Fitting a helical minibinder to a cupin strand face

A face built from beta strands poses a chemical problem for a helix: greasy side chains have to be covered closely, while the polar groups among them and in the flanking loops need either water or a partner. Here that face belongs to an (S)-ureidoglycine aminohydrolase cupin domain-containing protein from Actinomycetes, and the binder has 85 residues. All structures and binding outcomes below come from computation, and none has been measured.

Target sequence: MAFEILSGLDTRMPAAQPKPTSVDGQVESSVSIPGLRTGEVGLWECDEGTFTADRSTFAEVCYIIAGEAVIATDGASDDMAVSAGSLFVLPRGWRGTWTIREPVRKAFVLISDESPA

Starting binder: HPLTPREQALQEYRRELKARFDTFEALVRELINEHYERAMAAARRSRKYRNNEERVEELRREQLEALEENDEKIREVYEAILAAQ

Co-folded model of the target and the binder:
Amino acid sequence: MAFEILSGLDTRMPAAQPKPTSVDGQVESSVSIPGLRTGEVGLWECDEGTFTADRSTFAEVCYIIAGEAVIATDGASDDMAVSAGSLFVLPRGWRGTWTIREPVRKAFVLISDESPA
Amino acid sequence: HPLTPREQALQEYRRELKARFDTFEALVRELINEHYERAMAAARRSRKYRNNEERVEELRREQLEALEENDEKIREVYEAILAAQ
């Protein structure tokens, strides 16, 4: 029900699927919160390992519910360490790599719409 | 004057974007509250602390700070996206 998805720690996730960009055979799962236009707010989880990610056409705001990871931005010299309680943005145009050190659960919002011309 | 088609589309876009951020903010608040409720319950049962009420009050202060910090950051991100449009 709606309360279960708002209780992110206890929300039952769908069956995990292979993460396509993983180099470690990671699996991922996601669910979108109903009542919005389309899948723009949701929960995601992924196990330990390294995968590449692409936000070339959309931005993502992330809140880490549980776990630990290091995020490397392509072309940048500094990595960003994230853990439970971290709130951060992957801006439109971002590309990079996640290395998950403890299985991650994350809440997110995607911003793929452009303002009307 | 009535809104032009472009102005109507912009108003709808802003309304939808705000709804996404309101939902996200509510979700983040629930996660923070749930975390601290569990931590405070555990602190009340713990034999680790000389005064469990002091630990619970410390956790409540941390909770309020986390709520405020995250609300502020979410609002800043939302406003930055609007300003970039």

At the outset, the binder's first helix lies across the target's V41, V61, Y63, V109 and I111, and its second helix touches the target's L87 and V89. Each step is compared with the parent, meaning the best design so far.

Applied to the starting binder, F24->Y + L27->Q is predicted to be highly detrimental to binding. In the parent, F24 sits among the target's V61, Y63, L87, A107, F108 and V109, and L27 rests on target I33 and A107. The variant has no reliable pose, so its contacts cannot be read. Both changes bring polar groups into a greasy area, a plausible cost, but this step cannot divide the blame. Neither is kept.

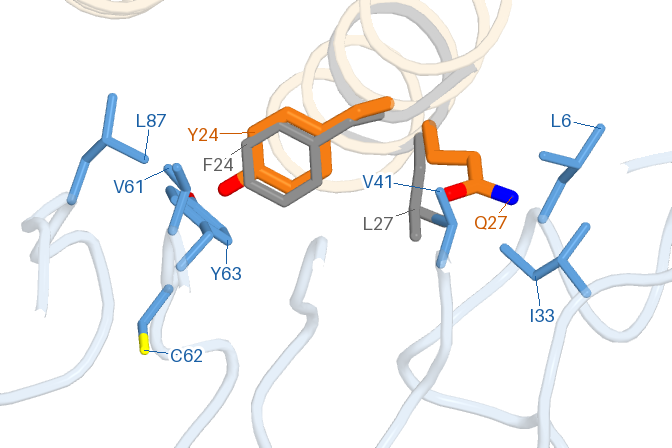
F24->Y + L27->Q, overlaid on the parent's pose near target I33, V61, Y63 and L87, with old side chains gray, new ones orange and target residues blue. These views use one predicted model apiece and draw its polar contacts as dashes; the text follows the consensus of the predictions, so the two can differ.

With R20->M + T23->I, predicted affinity improves greatly. Binder R20 lay against target E40 and V109 and formed a salt bridge with D113; methionine instead settles against L36, T38, G39 and V41. At binder position 23, isoleucine keeps threonine's contact with V41 without bringing a hydroxyl. The binder's E16 also gains hydrogen bonds to target T38. Nonpolar cover around V41 seems worth more than the salt bridge, though the credit belongs to the pair. This becomes the parent.

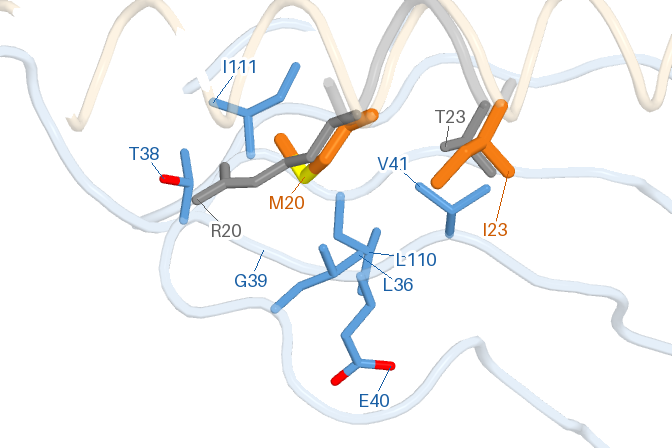
R20->M + T23->I beside target L36, T38, G39, E40 and V41.

Owing to Y13->L + E16->D, the modelled complex weakens sharply. Binder Y13 spanned target T38 and the stretch from D113 to P116, whereas leucine reaches only T38. Aspartate at 16 still hydrogen bonds to T38 and the backbone of R37 and T38, but no longer lies against L36 or R37. Both side chains are smaller, and lost surface contact at either could be responsible. The parent stays.

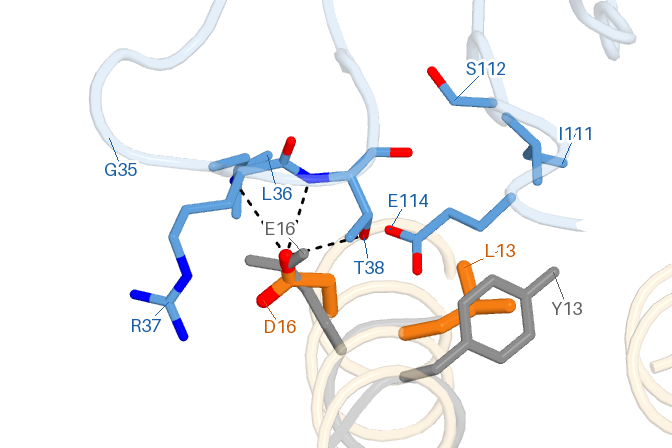
Y13->L + E16->D near target L36, R37, T38 and E114.

The change F21->Q is predicted to be detrimental to binding. The binder's phenylalanine covers target V61 and I111, while glutamine finds no lasting contact. A flexible amide is probably a poor substitute for a ring over these branched hydrocarbons, and F21 is retained.

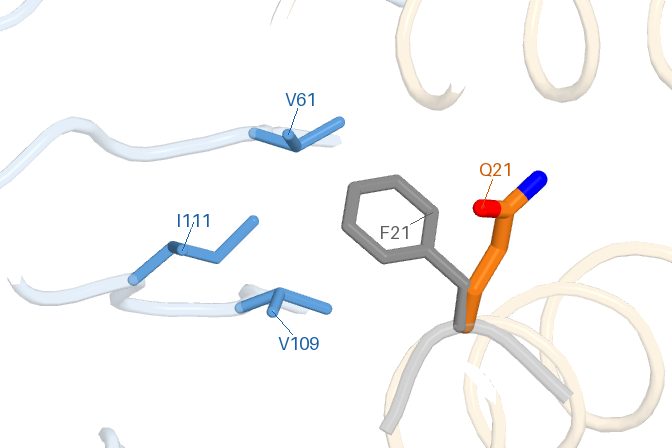
F21->Q beside target V61, V109 and I111.

Next comes M20->R + L27->I, and computed affinity worsens greatly. Arginine at binder position 20 recovers the salt bridge to target D113 and hydrogen bonds to the L110 backbone, but gives up methionine's contacts with L36 and T38. The binder's E16 loses a hydrogen bond to T38 as well. At binder position 27, leucine touched target L6, L43 and A107, and isoleucine keeps only L6. The new polar links evidently do not rescue the pair, which is dropped.

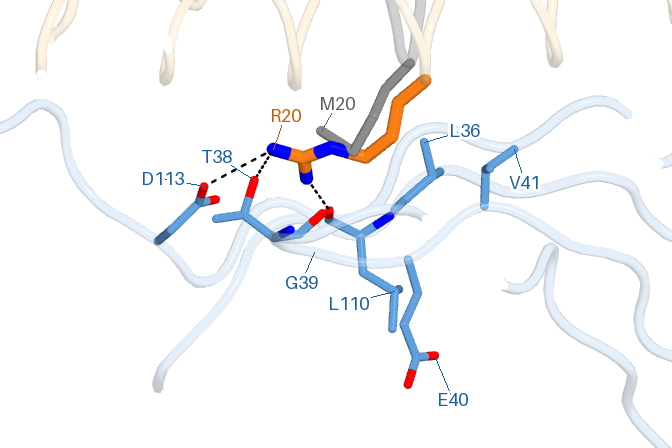
M20->R, from the pair M20->R + L27->I, among target L36, T38, V41, L110 and D113.

As a result of E16->R, the predicted complex weakens. The binder's glutamate accepts hydrogen bonds from target T38 and from the backbone of R37 and T38. Arginine, a donor, loses these and puts its positive charge near target R37. This loop appears to want an acceptor, so E16 stays.

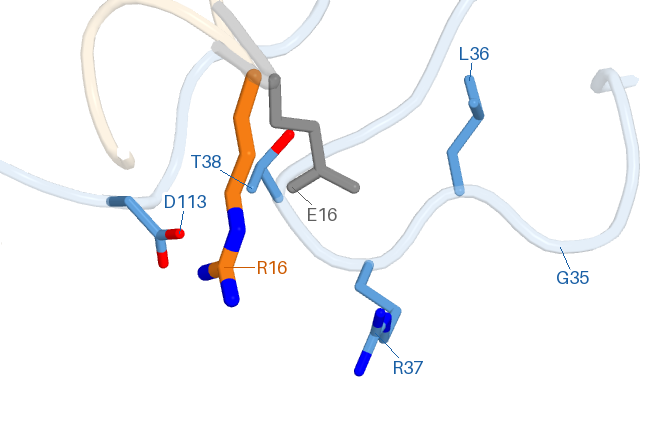
E16->R beside target L36, R37 and T38.

Applied alone, L27->I is predicted to benefit binding. Isoleucine again holds target L6 and lets go of L43 and A107, which hardly explains a gain. Elsewhere, however, binder A19 now meets target F3, L31 meets G8, and I81 meets I111, so the branched side chain may let the helices seat a little differently. The change is carried forward. It also points to arginine at 20 as the likely liability in the earlier pair, and so supports the value of methionine there.

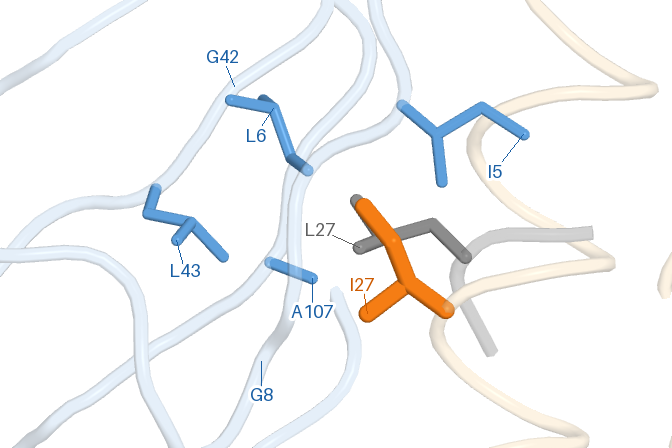
L27->I near target L6, G8, L43 and A107.

For F24->Y by itself, predicted affinity falls steeply. Binder F24 is surrounded by target V61, C62, Y63, A107, F108 and V109, and with tyrosine no dependable pose emerges. The only addition is a hydroxyl, so I infer that this recess has no room or no partner for it. That could be enough to account for the first step's result, leaving glutamine at 27 unjudged. F24 is retained.

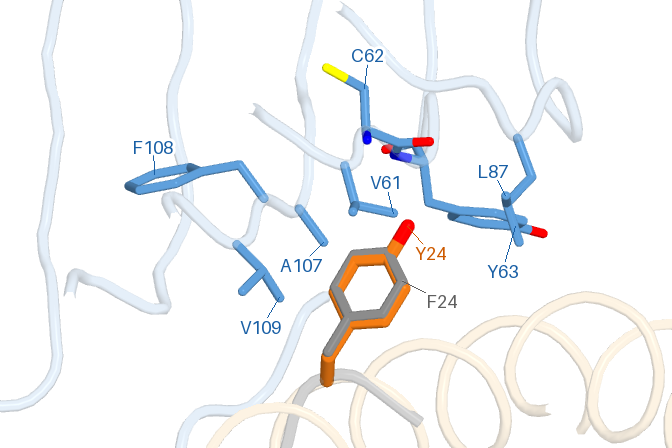
F24->Y among target V61, C62, Y63, A107, F108 and V109.

After L31->N + N70->A, the modelled complex holds about as before. Binder L31 touched target G8, L9, Y63 and I65. Asparagine keeps Y63 and I65 and adds a hydrogen bond to Y63, perhaps offsetting the lost contact with G8 and L9. On the second helix, N70 only grazed target Y63 and L87, and alanine makes no persistent contact. The parent is unchanged.

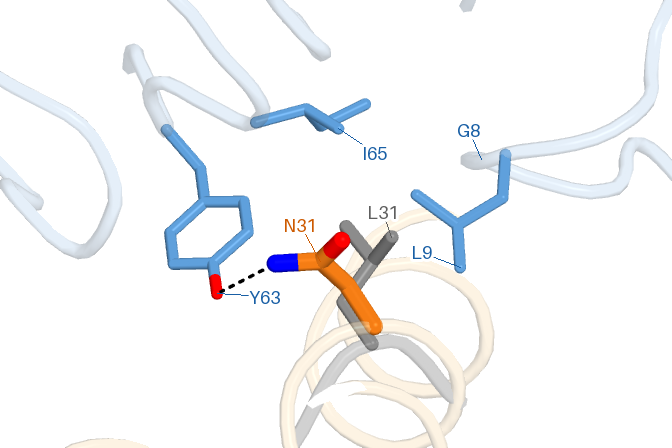
L31->N, from the pair L31->N + N70->A, beside target G8, L9, Y63 and I65.

On the same parent, L31->D is predicted to be beneficial for binding. Aspartate hydrogen bonds to target Y63 while keeping leucine's contacts with L9, Y63 and I65, and binder E30 now lies against L9 too. A carboxylate is a good acceptor for a tyrosine hydroxyl. Since asparagine also made that bond without a net gain, the charge or the retained L9 contact may matter as well. This is the new parent.

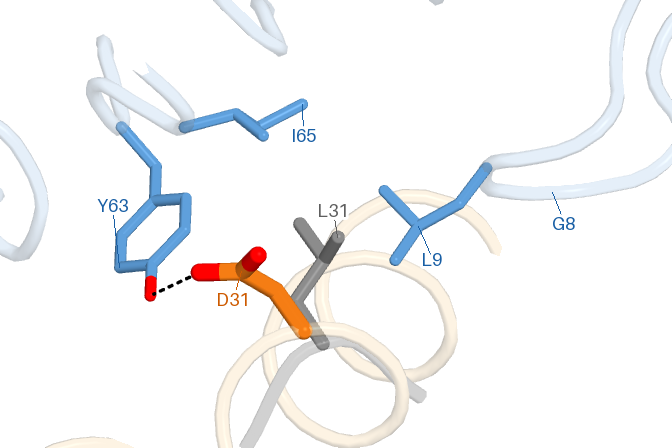
L31->D beside target G8, L9, Y63 and I65.

With Y13->W, computed affinity is essentially maintained. In this parent, binder Y13 touches target T38 and P116. Tryptophan keeps both, extends to E114 and S115, and hydrogen bonds to the D113 backbone. Those additions bring no clear benefit, possibly because this stretch near the target's terminus is mobile. Tyrosine stays.

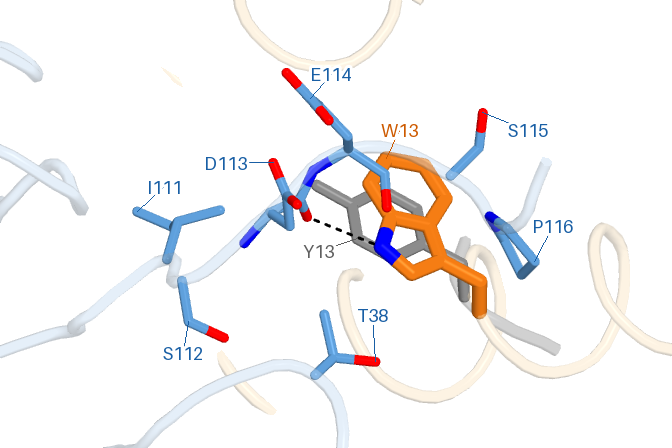
Y13->W near target T38, D113, E114, S115 and P116.

Following E34->R + R60->Y, the predicted complex is about as stable as before. Binder position 34 leans on target L9 with either side chain, presumably through the hydrocarbon stem that both have. Binder position 60, on the second helix, makes no sustained contact in either form. Neither change is adopted.

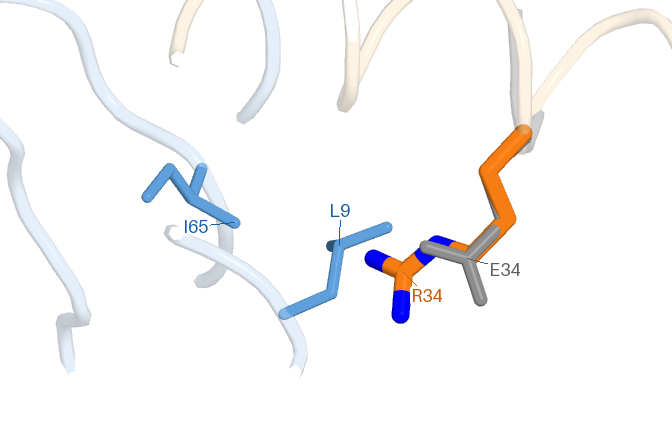
E34->R, from the pair E34->R + R60->Y, near target L9 and I65.

In this binder, F21->A is predicted to be detrimental to binding. The ring now covers target V61, V109 and I111, and alanine keeps no regular contact with them. Glutamine also lost ground here, so the shared cause is likely the removal of a large nonpolar surface. F21 remains.

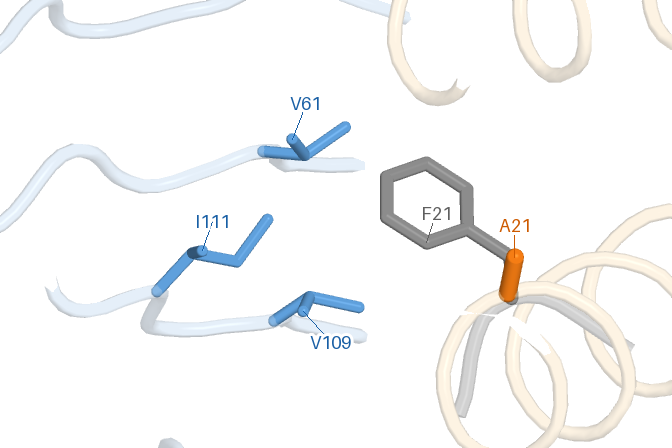
F21->A beside target V61, V109 and I111.

For A9->S, predicted affinity is about level. Binder A9 rests on target P116, and serine just brushes it. This small contact at the edge of the site seems to carry little weight, and the parent stands.

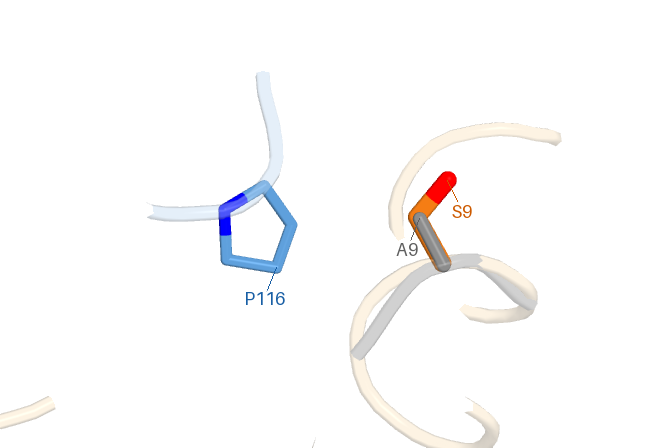
A9->S next to target P116.

Owing to E16->I, the modelled complex weakens greatly. Isoleucine still touches target T38, but loses glutamate's contact with L36 and its hydrogen bonds to the R37 and T38 loop. Binder F21 also slips off target I111, and I23 off I33. Together with the arginine and aspartate variants, this suggests that position 16 needs an acceptor, and perhaps glutamate's full reach. E16 is kept.

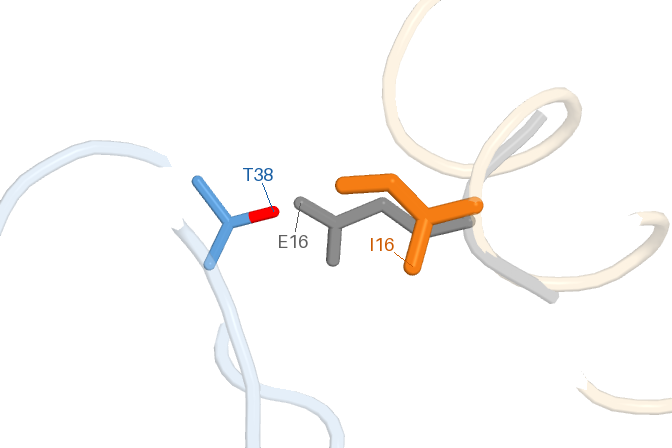
E16->I beside target T38, with the parent overlaid on the variant's pose.

Applied together, E30->H + D31->V is predicted to be roughly neutral for binding. Binder E30 hydrogen bonded to the backbone of target L9 but sat near the like charge of D10; histidine bonds to the S7 backbone instead. Valine at 31 gives up the hydrogen bond to target Y63, while touching G8, L9, Y63 and I65. Relief of repulsion may offset the lost bond, or a compact side chain may simply suit position 31, and the pair cannot tell us which. The parent stays.

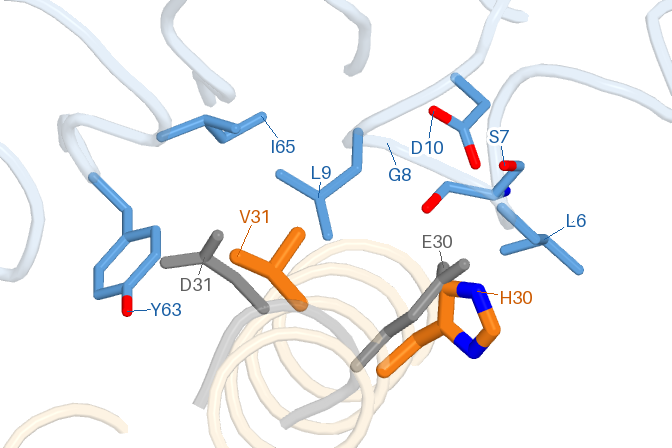
E30->H + D31->V near target S7, G8, L9, D10, Y63 and I65.

With K73->E, predicted affinity worsens greatly. On the binder's second helix, K73 lies against target L87 and hydrogen bonds to its backbone, something a carboxylate cannot do as a donor. The variant adopts a different pose, with E73 bonding to the target's R37 and T38 loop, where E16 sits in the parent. Losing the L87 anchor and adding a rival acceptor may both contribute. The change is not kept.

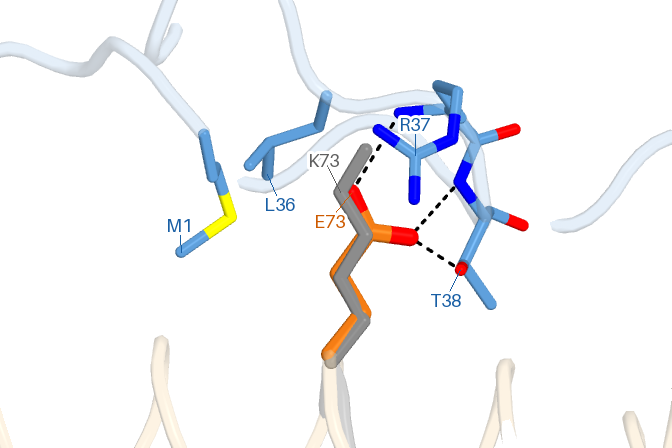
K73->E near target L36, R37 and T38, with the parent overlaid on the variant's pose.

The best design overall carries R20->M + T23->I + L27->I + L31->D. It is predicted to bind far better than the starting binder, and its interface is modelled with confidence.

Final binder: HPLTPREQALQEYRRELKAMFDIFEAIVREDINEHYERAMAAARRSRKYRNNEERVEELRREQLEALEENDEKIREVYEAILAAQ

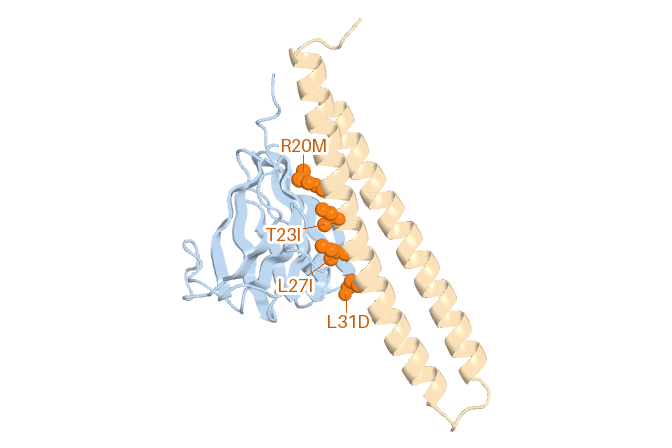
The whole final complex, with the target pale blue, the binder pale orange and side chains that differ from the start shown as orange spheres.

For this target, the predictions favor a nonpolar center with well-placed polar anchors around it. Binder F24 fills the recess by target V61, Y63 and V109, and F21 covers V61, V109 and I111. Methionine at 20, introduced with isoleucine at 23, suits the area around target V41, and isoleucine is preferred to leucine at 27. At the edges, the favored partners are glutamate at 16 for the target's R37 and T38 loop, lysine at 73 for the L87 backbone, and aspartate at 31 for Y63, although valine there does about as well alongside histidine at 30. Either tyrosine or tryptophan serves at 13, and positions 9, 34, 60 and 70 appear tolerant of the changes tried. The predictions argue against a hydroxyl on the ring at 24, a small or polar residue at 21, arginine at 20 despite its salt bridge, a basic or nonpolar residue at 16, shrinking 13 and 16 together, and an acid at 73.